# Designing a minibinder for a bacterial DUF4254 domain-containing protein

Target sequence: MLSATEIVALQDQLTKDWHERPAAALDGLPPLAGAENPVDKAREDWLQTVARLHRANFDLWHIEDEARAPGASDTEIAAVKRRIDRTNQLRNDLIEKLDAMLLAWLEAQRLLNLAAPLNSEPPGMIIDRLSILALKIYHTSEEAGRTDAPPGHGTRNQERLAILEEQRASLAGCLDALWREIMNGKRRFKVYHQLKMYNDPSLNPAIYGKTVAGRDQ

Starting binder: PRDSYADALMRELDRLEARLDSATGESSEEASFFRRIISRQRRGVKGGNPDNLAMFIFILALFMAAFLESQ

In silico complex, binder last:
Amino acid sequence: MLSATEIVALQDQLTKDWHERPAAALDGLPPLAGAENPVDKAREDWLQTVARLHRANFDLWHIEDEARAPGASDTEIAAVKRRIDRTNQLRNDLIEKLDAMLLAWLEAQRLLNLAAPLNSEPPGMIIDRLSILALKIYHTSEEAGRTDAPPGHGTRNQERLAILEEQRASLAGCLDALWREIMNGKRRFKVYHQLKMYNDPSLNPAIYGKTVAGRDQ
Amino acid sequence: PRDSYADALMRELDRLEARLDSATGESSEEASFFRRIISRQRRGVKGGNPDNLAMFIFILALFMAAFLESQ
Repeated sequence: MLSATEIVALQDQLTKDWHERPAAALDGLPPLAGAENPVDKAREDWLQTVARLHRANFDLWHIEDEARAPGASDTEIAAVKRRIDRTNQLRNDLIEKLDAMLLAWLEAQRLLNLAAPLNSEPPGMIIDRLSILALKIYHTSEEAGRTDAPPGHGTRNQERLAILEEQRASLAGCLDALWREIMNGKRRFKVYHQLKMYNDPSLNPAIYGKTVAGRDQ
Repeated sequence: PRDSYADALMRELDRLEARLDSATGESSEEASFFRRIISRQRRGVKGGNPDNLAMFIFILALFMAAFLESQ
């Protein structure tokens, strides 16, 4: 696995690049030109999945600012909510893809000890939380450096930044430890499929309730 | 056919084993663990069903890199 340090470094670099060069920003990493080695193509698929997950979180972070803009119409707000729903679906799919890739390998290597306790968070969900922390750290660092802020704002945000960096370091350590425990047969994980009830019309009371309750009108 | 998909996978496994041998010497339990997995991948390639083996070899490379960086 890329070490948690390498994942964090990639997420930080992409966060910086996408803010500094938004016109050149991509939905993940650029493709490897001439990647003909099948293992290099597999590496690209892994790295693109990590990068696309981070992009989904980056987009979600910035989409909410559009919904809060003064003067946004009901039509604009509804469009933003649909983008949030689509982006969250993509985010969940990418988390599951990371976990499925890793689980398939562990199963093929006979490294899953079914008697071992489940870890509450699979690696893909931990990578997702690291992605969100990278965004929090970046934006808190911006606030800590703001020169047009009230007195004490910089100090408060430096204190928040230190907390966030410690939380990320601890979570990164948990990811690396999880892999060691899995390889030693002391832990396992499973894919938790995201079954989003709000996007299934058969499970949405606002939709089927109207069909049942309102058609007689 | 050209340089086969299986030949490319075998070359990557050769590279991983060489990297492992140069970094760890022969007596490490972790090195023995990775050698066993490399051997399993070689048998999968030679057994003629290499589907998903590129991904499996990449994931093996990831775990080896994390191990070697911790040395």

All structures and binding effects described here are computed, not measured.

## Candidate 1

What happens when the binder has leucine in place of Arg40 and methionine in place of Ile59?

Result: Predicted affinity falls, so the starting design remains the current lead. Arg40, in helix 2, hydrogen-bonds to target Gln109, which a leucine side chain cannot do, while Ile59, in helix 3, rests against target Trp105. No reliable complex emerges, leaving the cause uncertain.

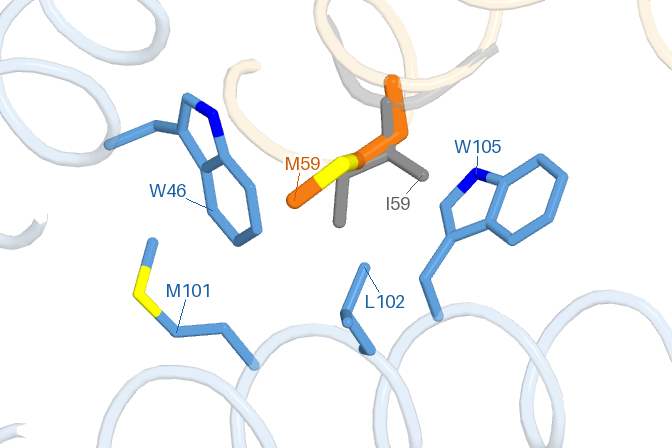
Methionine (new, orange) in place of Ile59 (old, gray), with target Trp46, Met101, Leu102 and Trp105 (blue). Here and below, any dashes link polar atoms that lie close in one sampled model; the text follows the consensus of the predictions, so the two can differ.

## Candidate 2

How does the binder fare with leucine in place of Phe33 and valine in place of Glu69?

Result: Predicted affinity rises, making this the current lead. Leu33, in helix 2, keeps the greasy contacts with target Leu111 and Met183, and neither residue at 69 steadily touches the target. Binder Ile59 gains target Met101 and binder Leu60 gains target Trp105, perhaps reflecting closer seating, although binder Gln41 loses a hydrogen bond.

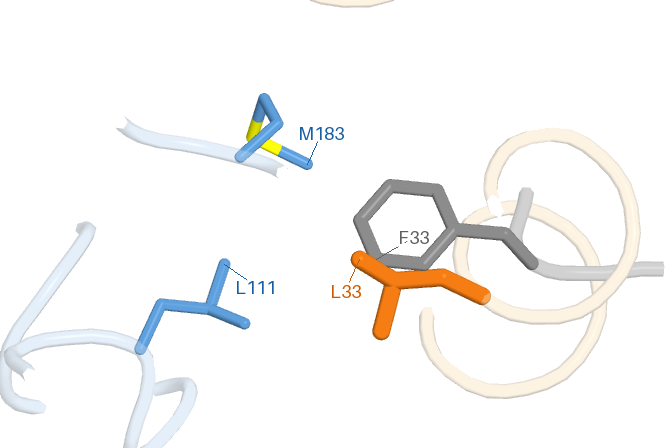
Leucine in place of Phe33, with target Leu111 and Met183.

## Candidate 3

What follows from valine in place of Ile37 and phenylalanine in place of Ile59?

Result: Predicted affinity falls. The shorter Val37 loses target Trp105, while Phe59 adds target Trp46 and Leu102. The ring may crowd its neighbors, since binder Leu62 loses target Trp46. More contacts at one position need not improve the whole interface.

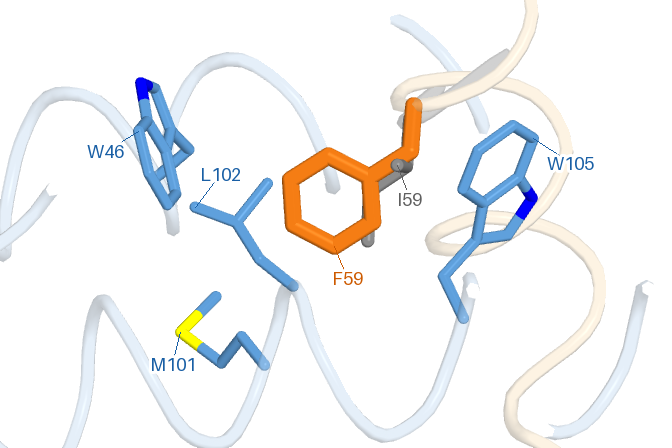
Phenylalanine in place of Ile59, with target Trp46, Met101, Leu102 and Trp105.

## Candidate 4

What is the effect of arginine in place of Gln41 and methionine in place of Leu62?

Result: The pair lowers predicted affinity. Arg41, like the glutamine, only grazes target Gln109. Met62 keeps target Leu2 and Trp46 but loses Met1, and binder Ile59 loses target Met101. Reduced hydrophobic contact may account for the fall.

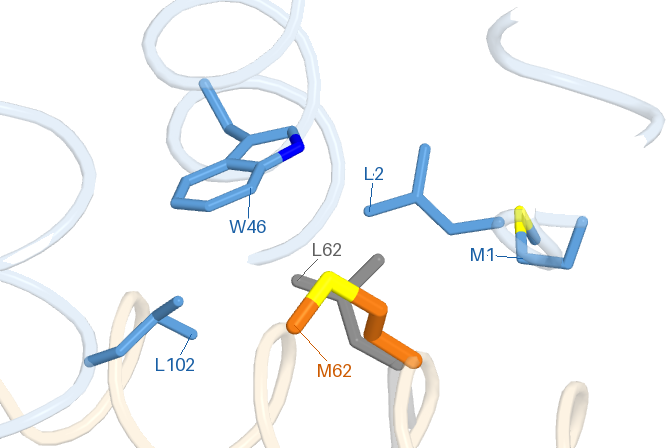
Methionine in place of Leu62, with target Met1, Leu2, Trp46 and Leu102.

## Candidate 5

How do tyrosine in place of Phe56 and histidine in place of Phe58, both in helix 3, perform?

Result: Predicted affinity falls. Tyr56 retains the backbone hydrogen bond to target Trp105 and contact with Ala108, but loses Ala104. His58 meets the same target residues as before, Ala42, Arg43 and Trp46, though its smaller, more polar ring may cover them less well.

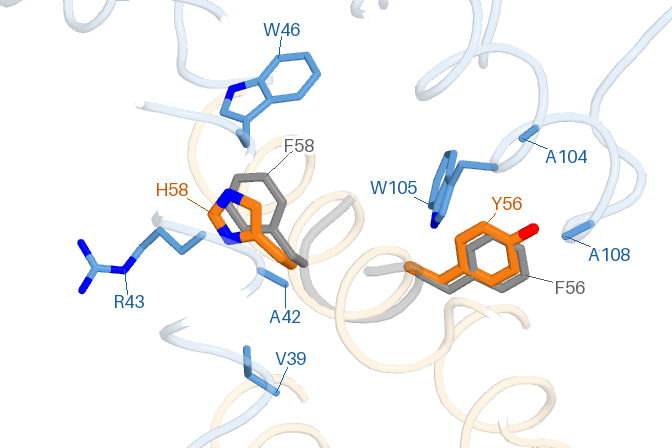
Histidine in place of Phe58 and tyrosine in place of Phe56, with target Ala42, Arg43, Trp46, Ala104 and Trp105.

## Candidate 6

What comes of glutamate in place of Gln41 and tryptophan in place of Phe58?

Result: Predicted affinity holds about steady, and the current lead stays. Glu41 forms hydrogen bonds to target Trp105 and Gln109, perhaps offset by the cost of removing water from its charge. Trp58 keeps phenylalanine's partners, suggesting that a larger ring fits here.

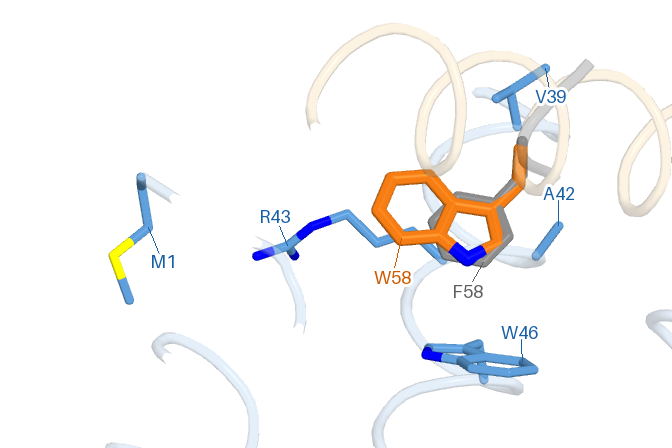
Tryptophan in place of Phe58, with target Ala42, Arg43 and Trp46.

## Candidate 7

What happens with histidine in place of Phe34 and valine in place of Ile37, both in helix 2?

Result: Predicted affinity rises, and both mutations join the current lead. His34 still touches target Met183, and this time Val37 keeps target Trp105 as well as Gln109. The gain may arise nearby: binder Glu30 forms a salt bridge with target Arg180, and binder Gln41 regains its hydrogen bond to target Gln109.

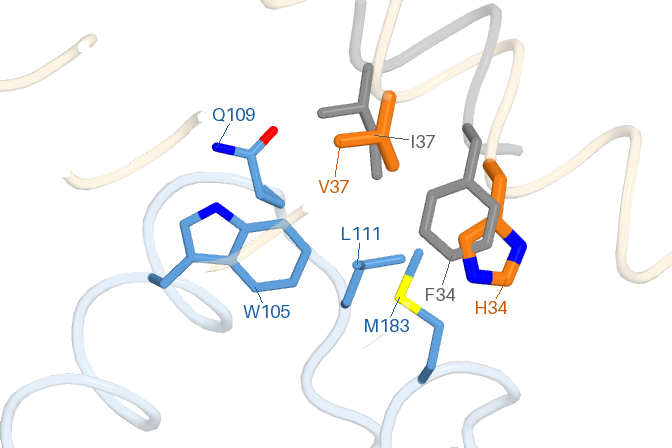
Valine in place of Ile37 and histidine in place of Phe34, with target Trp105, Gln109 and Met183.

## Candidate 8

How does the binder respond to glutamate in place of Phe58 and valine in place of Phe63?

Result: Predicted affinity falls. Glu58 makes a salt bridge with target Arg43 but gives up Leu2 and Trp46. Val63, also in helix 3, no longer reaches target Leu106 or Ile182. The new charge pair apparently cannot compensate for losing two hydrophobic rings.

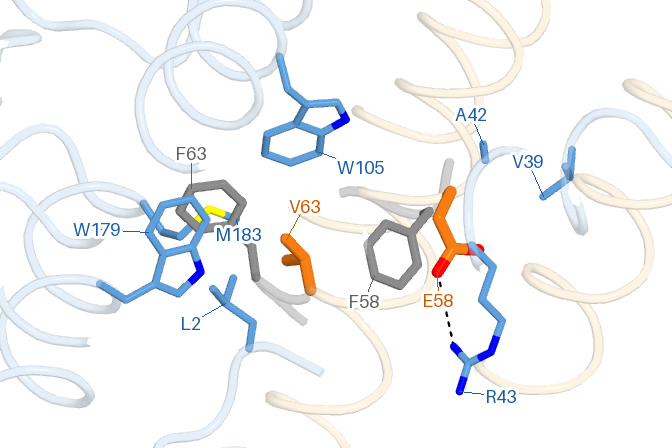
Valine in place of Phe63 and glutamate in place of Phe58, with target Leu2, Arg43, Trp105, Trp179 and Met183.

## Candidate 9

What about tryptophan in place of Phe67 and asparagine in place of Val69, near the binder's C-terminus?

Result: Predicted affinity barely moves, so neither is kept. Trp67 lies against target Arg180 as phenylalanine does, and Asn69 brushes target Ser3 while losing a faint contact with Asp176. This edge of the interface seems tolerant.

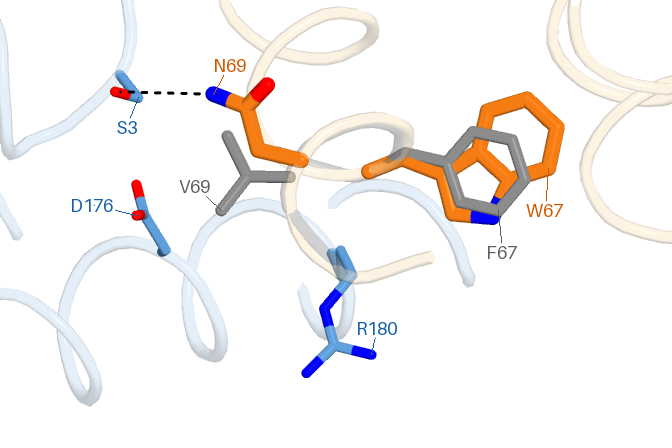
Asparagine in place of Val69 and tryptophan in place of Phe67, with target Ser3, Asp176 and Arg180.

## Candidate 10

What follows from alanine in place of Leu53 and methionine in place of Leu62?

Result: Predicted affinity rises, giving a new current lead. Neither residue at 53 steadily contacts the target, and Met62 keeps target Leu2 and Trp46. Binder Leu33, Val37 and Arg40 gain target Asn184, Leu111 and Arg110, respectively, hinting at a shift of helix 2. Met62 also appears in the unsuccessful candidate 4, so its effect may depend on the accompanying mutations.

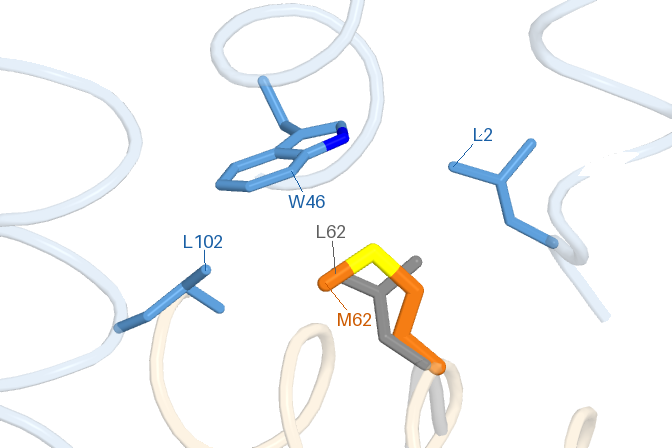
Methionine in place of Leu62, with target Leu2, Trp46 and Leu102.

## Candidate 11

How do histidine in place of Gln41 and asparagine in place of Met55 perform?

Result: Predicted affinity falls. His41 preserves the hydrogen bond to target Trp105 and the contact with Gln109. Short, polar Asn55, in helix 3, loses target Met101 and scarcely reaches Ala42, making it the likelier cause.

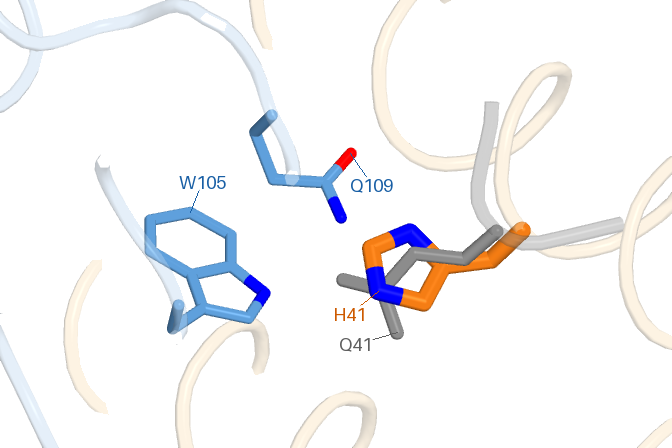
Histidine in place of Gln41, with target Trp105 and Gln109.

## Candidate 12

What is the effect of alanine in place of Ser22 and tyrosine in place of Phe56?

Result: Predicted affinity is essentially unchanged, and the current lead stands. Position 22, in helix 1, has no steady target partner either way. Tyr56 again loses target Ala104 while keeping Trp105 and Ala108, which points toward His58 as the problem in candidate 5.

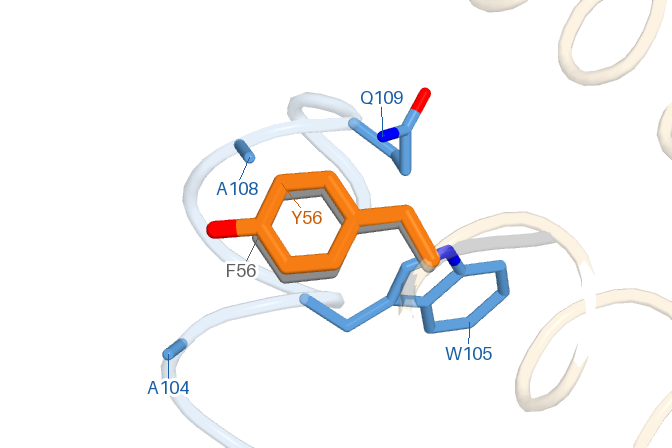
Tyrosine in place of Phe56, with target Ala104, Trp105 and Ala108.

## Candidate 13

What comes of tyrosine in place of Phe56 and lysine in place of Val69?

Result: Predicted affinity stays level, so neither mutation is adopted. Tyr56 behaves as before. Unlike valine, Lys69 hydrogen-bonds to target Thr5 and forms a salt bridge with Asp176, but such peripheral bonds probably compete with water and add little.

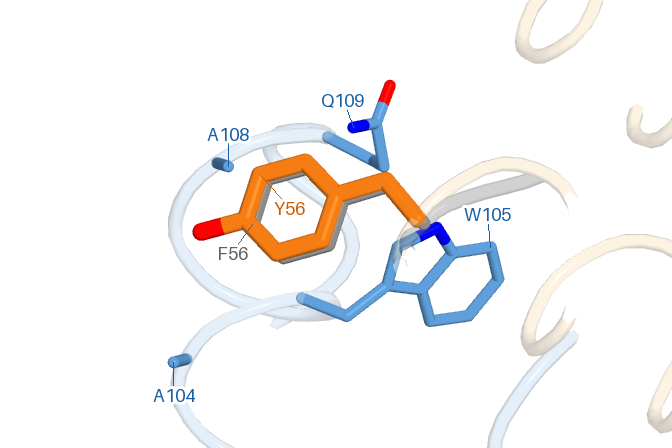
Tyrosine in place of Phe56, with target Ala104, Trp105, Ala108 and Gln109.

## Candidate 14

What happens with phenylalanine in place of Ala8 and tryptophan in place of Phe63?

Result: Predicted affinity falls sharply, and the complex cannot be reliably modelled. In the current lead, Ala8 of helix 1 touches target Pro38, while Phe63 nestles among target Trp105, Leu106, Trp179, Ile182 and Met183. Either enlargement could overfill its space.

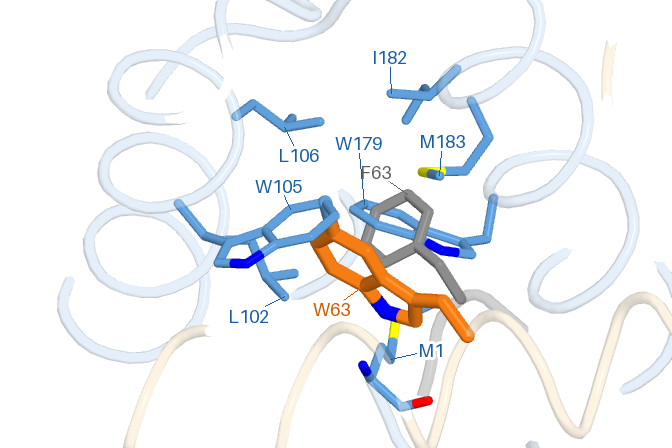
Tryptophan in place of Phe63, with target Trp105, Leu106, Trp179, Ile182 and Met183.

## Candidate 15

How does the binder fare with aspartate in place of Phe58 and phenylalanine in place of Leu60?

Result: Predicted affinity takes a large fall, with no dependable binding geometry. Aspartate swaps the ring covering target Leu2, Ala42, Arg43 and Trp46 for a short, charged group, consistent with the losses seen with polar residues here. Phe60 may also be too bulky where leucine meets target Trp105.

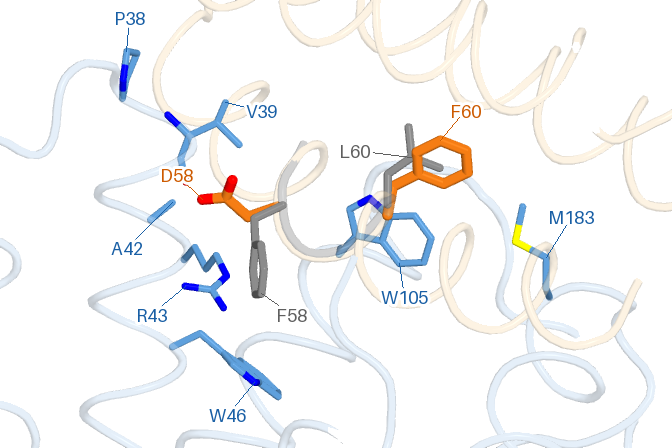
Aspartate in place of Phe58 and phenylalanine in place of Leu60, overlaid on the current lead's pose, with target Ala42, Arg43, Trp46 and Trp105.

## Candidate 16

What follows from leucine in place of Phe56 and arginine in place of Ile59?

Result: Predicted affinity falls steeply, and the binder's placement is uncertain. Leucine removes the ring lying against target Ala104, Trp105 and Ala108. Arginine brings a charge where isoleucine meets target Trp105, a likely penalty in these hydrophobic surroundings.

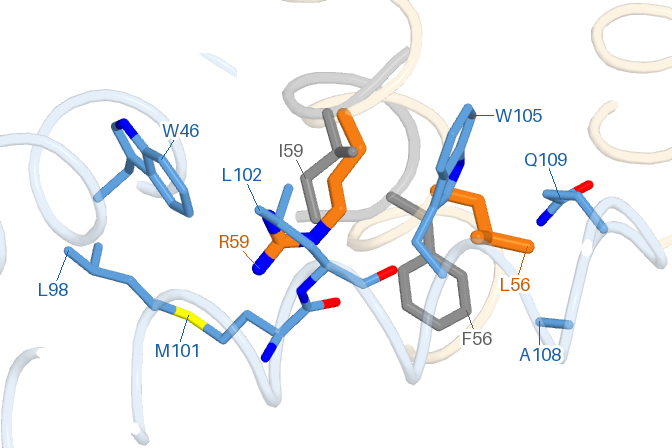
Arginine in place of Ile59 and leucine in place of Phe56, overlaid on the current lead's pose, with target Trp46, Met101, Trp105 and Ala108.

## Candidate 17

How do tyrosine in place of Phe56 and valine in place of Ala66 perform?

Result: Predicted affinity remains about the same, leaving the current lead in place. Tyr56 repeats its earlier contacts. Val66 adds target Arg180 to alanine's partners, Asp176 and Trp179, but binder Phe63 loses target Leu106, so the changes may cancel.

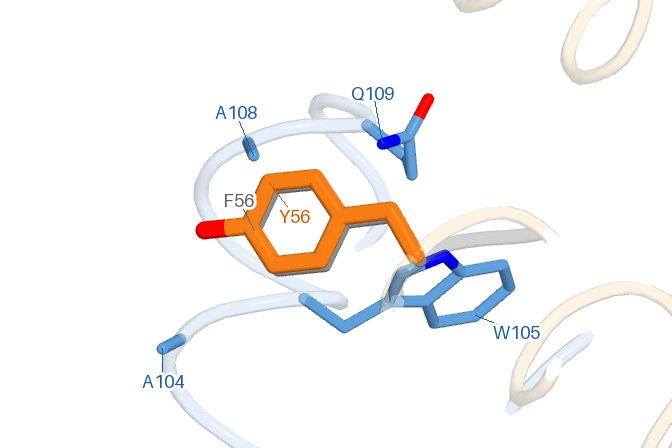
Tyrosine in place of Phe56, with target Ala104, Trp105 and Ala108.

## What this target wants from a binder

Candidate 10 is the best design, with predicted affinity far above the start. It carries Leu33, His34, Val37, Ala53, Met62 and Val69.

Final binder: PRDSYADALMRELDRLEARLDSATGESSEEASLHRRVISRQRRGVKGGNPDNAAMFIFILAMFMAAFLVSQ

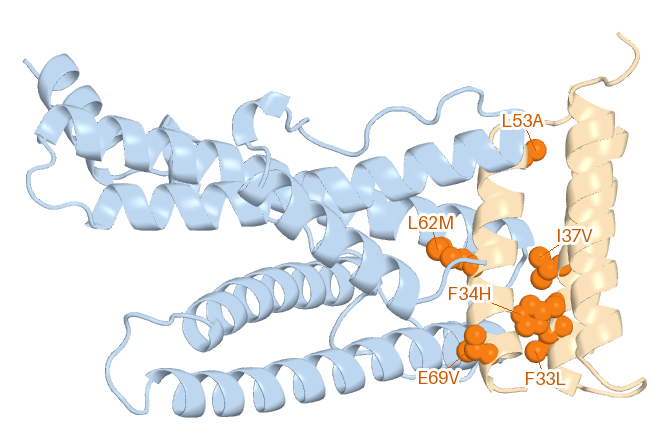
The final complex, with the target pale blue, the binder pale orange and side chains that differ from the start as orange spheres.

The predictions favor a hydrophobic helix 3 spanning target Trp46, Trp105 and Trp179. On the binder, they favor methionine at 55, phenylalanine or tyrosine at 56, phenylalanine or tryptophan at 58, isoleucine at 59, leucine at 60 and phenylalanine at 63. Helix 1 adds contact with target Pro38 and Val39.

In helix 2, the favored design sets modest side chains at 33, 34 and 37 against target Met183, flanked by Glu30 bonding to target Arg180 and Gln41 to target Trp105. Extra polar bonds from binder position 69 bring no clear predicted gain.

The predictions disfavor polar or charged residues at binder positions 55, 58 and 59, resizing Phe63, and added bulk at 8, 59 or 60. Because every candidate pairs two mutations, these preferences for individual positions remain inferences.